Engineer: One leucine on a target strand touches all three binding loops of the starting nanobody. The target is the (S)-ureidoglycine aminohydrolase cupin domain-containing protein from Oceanospirillales, possibly just one domain of it.

The target sequence is: MSSTKIIDFKKSTVSPAVSVVDAERRISGAPEQSLQNIYAAESQKLLSGTWSSEIGKWSVDYSHRHEFCYLVHGHIVLTDEDGEESTFKAGDAFVIPVGFKGSWEVIEPVTKYYVIYNTP

The starting nanobody is: QVQLQESGGGLVQAGDSLRLSCAASGRDPSILVVGWFRQAPGKEREFVAGISIIDGSTHYADFVKGRFTISRDNVKNTVYLQMNSLKPEDTAVYYCAAGSTLSARFRLEEVDYWGQGTQVTVSS

The two are predicted to dock like this:
Amino acid sequence: MSSTKIIDFKKSTVSPAVSVVDAERRISGAPEQSLQNIYAAESQKLLSGTWSSEIGKWSVDYSHRHEFCYLVHGHIVLTDEDGEESTFKAGDAFVIPVGFKGSWEVIEPVTKYYVIYNTP
Amino acid sequence: QVQLQESGGGLVQAGDSLRLSCAASGRDPSILVVGWFRQAPGKEREFVAGISIIDGSTHYADFVKGRFTISRDNVKNTVYLQMNSLKPEDTAVYYCAAGSTLSARFRLEEVDYWGQGTQVTVSS
């Protein structure tokens, strides 16, 4: 087997998947989103790549994953089930732990790097 | 470069349950959804259920009506379809499918990889 190599996001040839947030989850707007899932390991348990979204708000349910996020551009607000808001902007990093439910809101178009760890 | 292998089909009676498995091998980071389609004799292949690898969201065709459940074992990279309360009209070849769309409700034209299919026959 050849040696393991570094995966450079800038050199990725993975085509972005583009879609609009599913209507059932939309709270405001109909933001177009783009995902480039660049790295997948451990039978797709560990995922990493880039994601972007236009302005909008939608519901989320992190029942089966932890997610690390680093914002490259933009401004977002995450709101939990109790109505508590967490605001993040370009340069910020955060983790959305498994069990989080609430909403994502994009205030200014956003791009993030992510690492997802999927749980059973 | 992804291969999908279904298992779990068979002959059962109306009202019985079956669990289908779809084991994925190989790697393609662009694959974001996995699901099941089915094809009865003389009919077009139709969506049954799907699950997103990214956010875990699921979608079901209207004819499922809560009888089927899709789930994923992230360790084994295996997707399951639990089929309860089976009816004769569920008789079909069931195909595992994988695609690069963001929505777990993916269409036939969005499928990048197909399995070989597994026969499910439901007798009255």

How do they meet?

Analyst: Every structure and effect described here comes from computer prediction, not measurement. Numbering runs sequentially along each chain, without an antibody scheme. That leucine is target L35, and it meets binder L32 in CDR1, I54 in CDR2 and L102 in CDR3. Around it, binder P29 lies against target I38, binder D55 forms a salt bridge with target R25, and binder S103 hydrogen bonds to target D22. The nanobody's framework also reaches the target.

Engineer: What does the swap E110D in the binder's CDR3 do?

Analyst: The design ranks about the same. The side chain keeps its charge and shortens by a carbon, and neither version holds a lasting contact with the target. The starting nanobody remains the current lead.

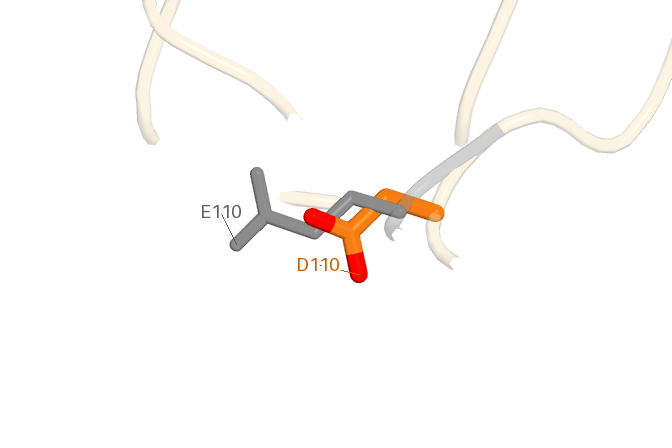
E110D, with the old side chain gray and the new one orange; target residues, blue in close-ups, are too distant to appear here. In every panel, a dashed line is a polar contact in that particular model; the description keeps to bonds found in a majority of the models.

Engineer: And L32Y, in CDR1?

Analyst: Predicted affinity falls sharply, so L32 stays. The leucine rests against target L35 and N37. With tyrosine, the binder has no reliably predicted placement, so there are no new contacts to compare. The larger ring may not fit against that strand.

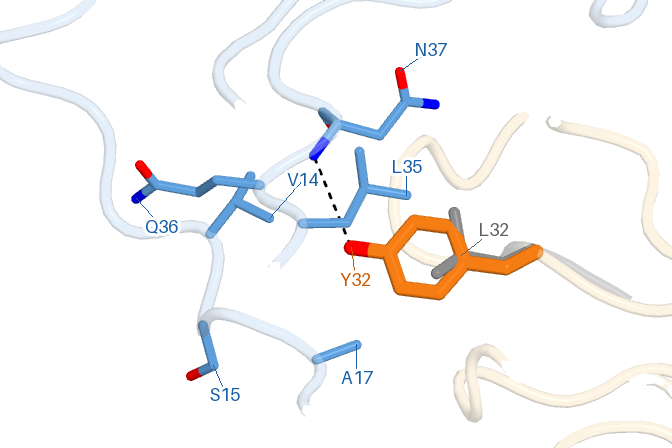
Binder L32Y near target V14, A17, L35 and N37.

Engineer: How does I53L in CDR2 fare?

Analyst: It ranks level with the current lead and is not kept. Both isomers touch target Q44 and make a backbone hydrogen bond to target N118. Binder I31 adds a backbone hydrogen bond to Q44, with no evident benefit.

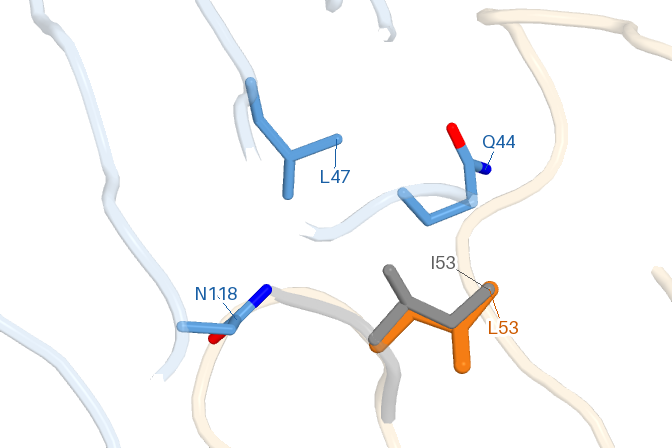
Binder I53L with target Q44, L47 and N118.

Engineer: What about L102M in CDR3?

Analyst: Predicted affinity holds steady. Leucine lies across target A17, V18, S19, Q33 and L35, and methionine covers the same patch plus S34. Either nonpolar side chain seems to suit these strands. L102 stays.

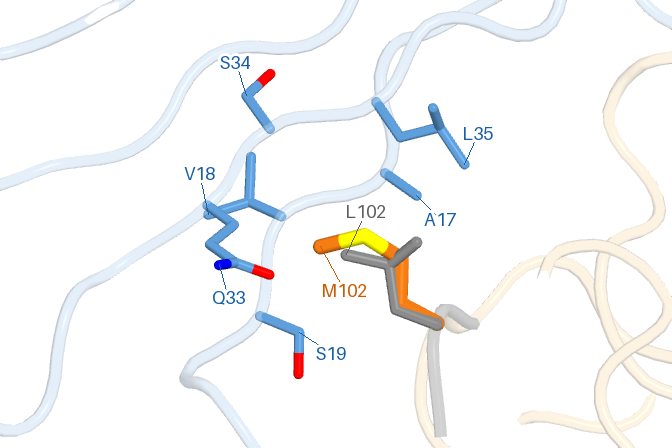
Binder L102M with target A17, V18, S19, Q33, S34 and L35.

Engineer: What happens with G56N in CDR2?

Analyst: The ranking is essentially unchanged, and the swap is dropped. Glycine has no stable contact, whereas asparagine reaches target H64. Elsewhere, binder P29 gains target Y39, but the hydrogen bonds from the binder's D55 backbone to target R65 and from binder S103 to target D22 disappear. The gains and losses may cancel.

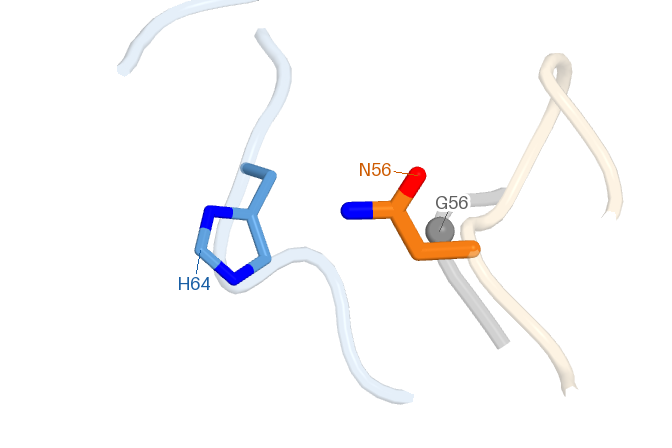
Binder G56N beside target H64.

Engineer: And I54L in the same loop?

Analyst: This design ranks far worse, so I54 stays. Isoleucine sits against target L35 while its backbone hydrogen bonds to target R65. The leucine design cannot be placed on the target with confidence, so its contacts offer no explanation. Since the isomers differ in where they branch, shape may matter here.

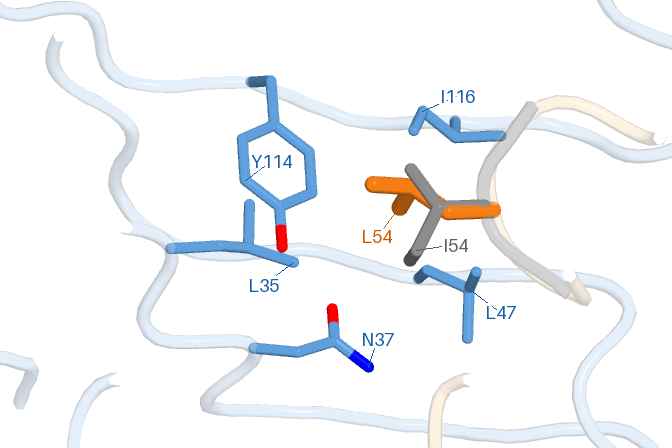
Binder I54L near target L35, N37, L47, Y114 and I116.

Engineer: What does I54W do at that position?

Analyst: It ties with the current lead and is not carried forward. Tryptophan keeps target L35, extends to W51, Y114 and I116, and hydrogen bonds to Y114. There appears to be room for a large ring, but filling it brings no predicted gain.

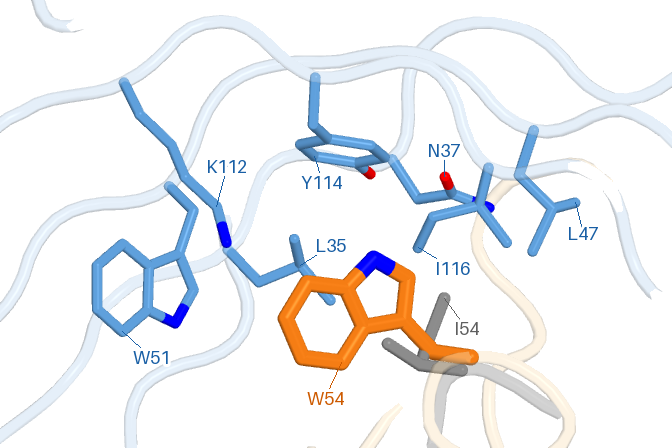
Binder I54W among target L35, W51, Y114 and I116.

Engineer: How about G56W?

Analyst: Predicted affinity rises sharply, and this design becomes the current lead. Where glycine offers no side chain, tryptophan lies against target H64 and N118 and hydrogen bonds to N118. In the binder's framework, N74 gains a hydrogen bond to the backbone of target N118, and V75 meets target P120. The broad ring, with its NH donor, plausibly anchors this edge of the site.

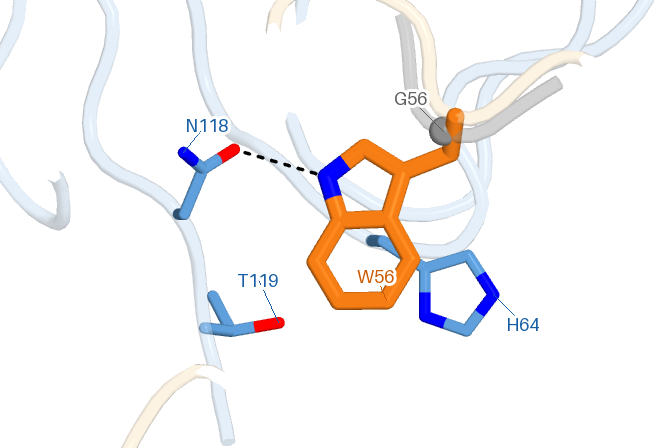
Binder G56W with target H64, N118 and T119.

Engineer: With W56 in place, what does the neighbouring swap D55W do?

Analyst: The ranking hardly moves, so D55 stays. Tryptophan gives up the salt bridge to target R25 for contact with target L35 and W51. Its backbone still hydrogen bonds to target R65, though that of binder I54 no longer does. Nonpolar packing may roughly repay the lost polar contacts.

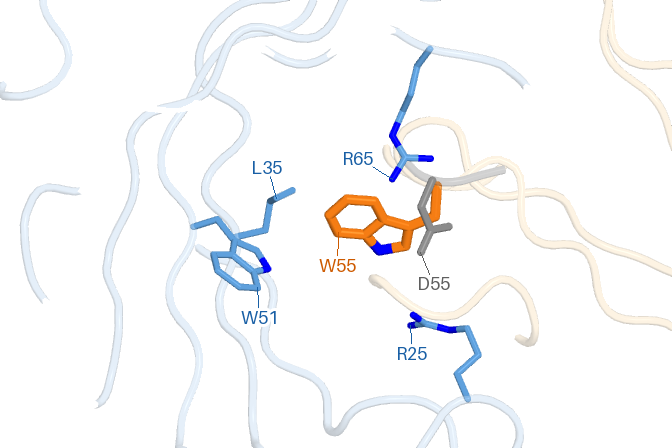
Binder D55W with target R25, L35, W51 and R65.

Engineer: And P29I in CDR1?

Analyst: It ranks better and joins W56 in the current lead. Before the swap, proline touches target I38 and Y39 and has a backbone hydrogen bond to N37. Isoleucine loses that bond but runs along target N37, I38, Y39 and A40. The wider coverage seems to outweigh losses elsewhere: binder L32 leaves target N37, binder I53 leaves target Q44, and binder I54 loses its backbone bond to target R65.

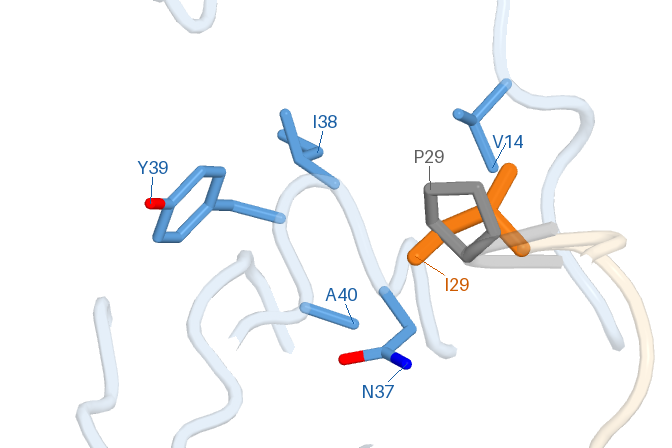
Binder P29I with target V14, N37, I38, Y39 and A40.

Engineer: What comes of S100P in CDR3?

Analyst: There is no real change in predicted affinity, and S100 stays. Serine and proline both only graze target A17. Binder L102 picks up contact with target V18, but neither that nor proline's stiffer backbone shows a benefit.

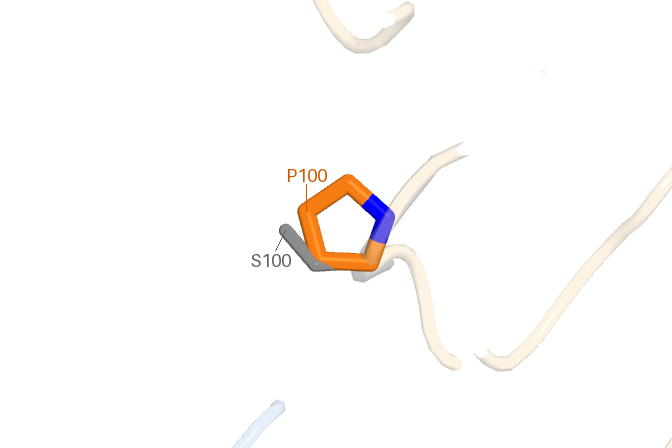
Binder S100P, with no target residue near enough to draw.

Engineer: How does W56N in CDR2 compare?

Analyst: It ranks far worse, so W56 is kept. Asparagine still touches target H64 but loses both the packing and the hydrogen bond with target N118. The salt bridge from binder D55 to target R25 goes too, as does binder V75's contact with target P120. Binder L32 regains target N37, and binder I53 regains target Q44 and N118, apparently without making up the difference.

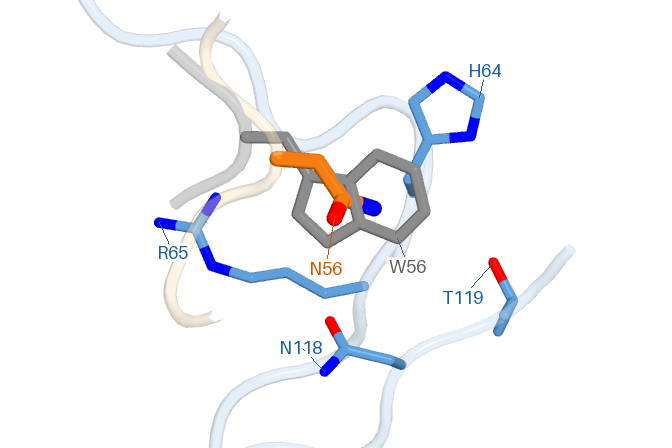
Binder W56N with target H64, R65, N118 and T119.

Engineer: What about I29F in CDR1?

Analyst: Predicted affinity falls, and I29 stays. Phenylalanine keeps target Y39 and A40 but loses N37 and I38, while binder I53 recovers target Q44. A flat ring seems to follow this strand less well than the branched isoleucine.

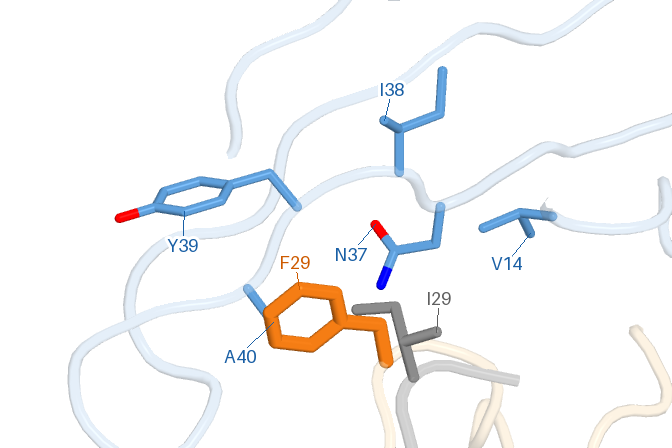
Binder I29F with target V14, N37, I38, Y39 and A40.

Engineer: And H59N in CDR2?

Analyst: The design ranks better, so the current lead now carries I29, W56 and N59. Histidine only brushes target E24, whereas asparagine hydrogen bonds to it. Binder S57 also settles against target R25 in the same helix. The smaller amide may be better placed to donate to the glutamate.

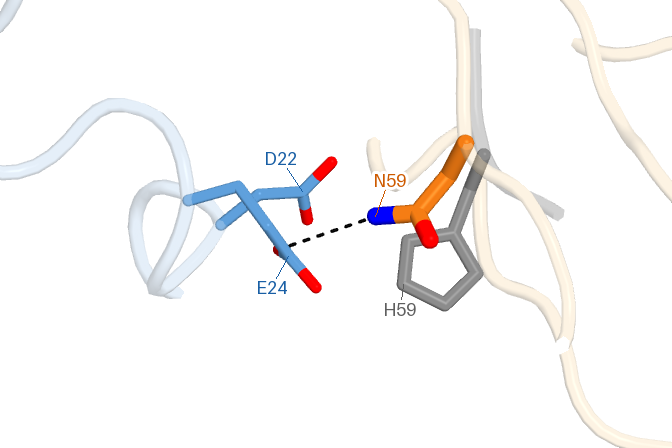
Binder H59N beside target D22 and E24.

Engineer: What does W56Y do to that design?

Analyst: Predicted affinity falls steeply, and the swap is dropped. Tyrosine still lies against target H64 and N118 but lacks tryptophan's hydrogen bond to N118. Binder S57 loses target R25, while binder I53 gains target Q44. An aromatic ring alone appears insufficient, and tryptophan's shape and donor position probably both matter.

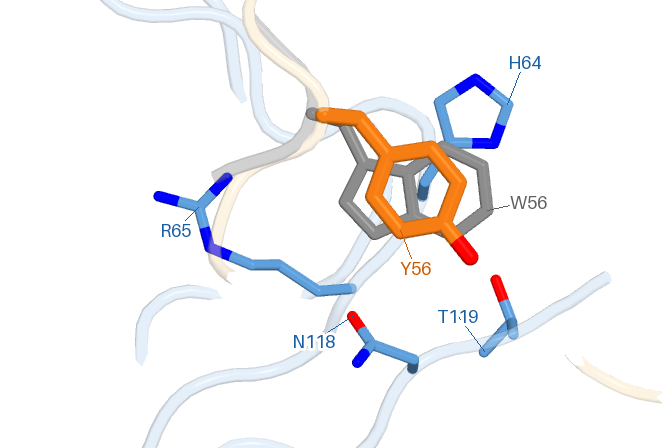
Binder W56Y with target H64, R65, N118 and T119.

Engineer: And W56S?

Analyst: That design ranks far worse, leaving W56 in place. Serine touches target H64 but not N118, presumably being too short to span them. Binder I29 loses target N37 and binder V75 loses target P120, although binder N74 gains a hydrogen bond to the backbone of target T119.

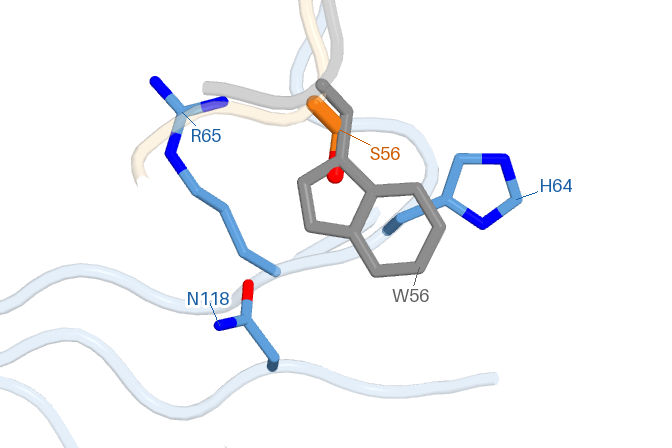
Binder W56S with target H64, R65 and N118.

Engineer: How does I54L fare in the current lead?

Analyst: It ranks worse, so I54 remains. Isoleucine here touches target L35 and N37. Leucine keeps L35 but trades N37 for target Y114 and I116, and binder I53 gains target Q44. Tryptophan reaches Y114 and I116 without penalty in the starting nanobody, so these contacts alone do not explain the fall. Leucine's particular shape may suit the loop poorly.

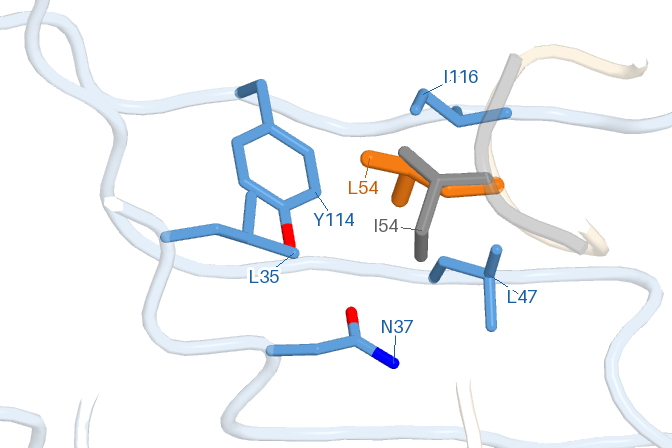
Binder I54L with target L35, N37, L47, Y114 and I116.

Engineer: And I29F, now that N59 is present?

Analyst: Predicted affinity falls, and the swap is not kept. Of the target stretch from N37 to A40 that isoleucine covers, phenylalanine holds only A40. This again suggests that the ring fits the strand poorly.

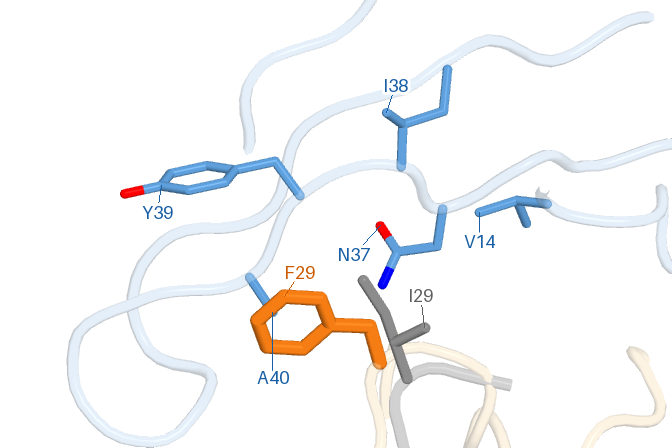
Binder I29F near target V14, N37, I38, Y39 and A40.

Engineer: Which design is best overall?

Analyst: The one carrying P29I, G56W and H59N. It ranks far better than the start, and its interface is predicted with confidence.

Its sequence is: QVQLQESGGGLVQAGDSLRLSCAASGRDISILVVGWFRQAPGKEREFVAGISIIDWSTNYADFVKGRFTISRDNVKNTVYLQMNSLKPEDTAVYYCAAGSTLSARFRLEEVDYWGQGTQVTVSS

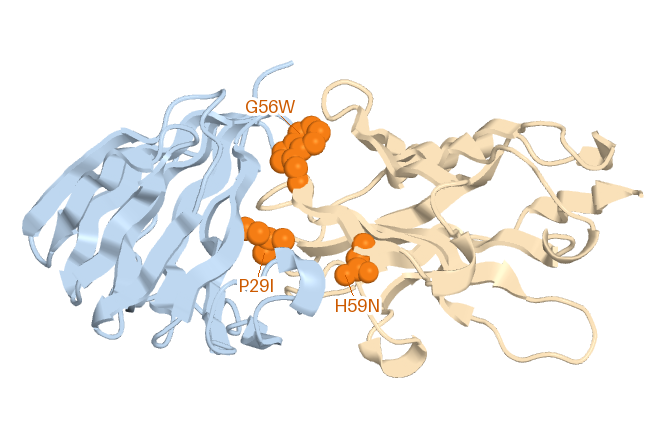
The whole final complex, with the target pale blue, the binder pale orange, and the side chains changed by P29I, G56W and H59N as orange spheres.

Engineer: So what does this target want from a binder?

Analyst: Above all, the predictions favor tryptophan at binder position 56, spanning target H64 and N118 and hydrogen bonding to N118, with binder V75 against target P120. They also favor a branched aliphatic side chain, isoleucine, at position 29 along target N37 to A40.

Around target L35 they favor nonpolar side chains: binder L32, I54 and L102, with tryptophan tolerated at 54 and methionine at 102. The target's charged patch takes polar partners, with binder N59 on E24, binder S57 and D55 on R25, and binder S103 on D22, though the D55 salt bridge can be traded for tryptophan packing.

The swaps to avoid are asparagine, serine or tyrosine in place of W56, phenylalanine at 29, tyrosine at 32 and leucine at 54. Extra contacts alone do not reliably raise predicted affinity, and even an isomer can lower it. What the predictions favor is a side chain whose shape and hydrogen bonding match its own patch of the target.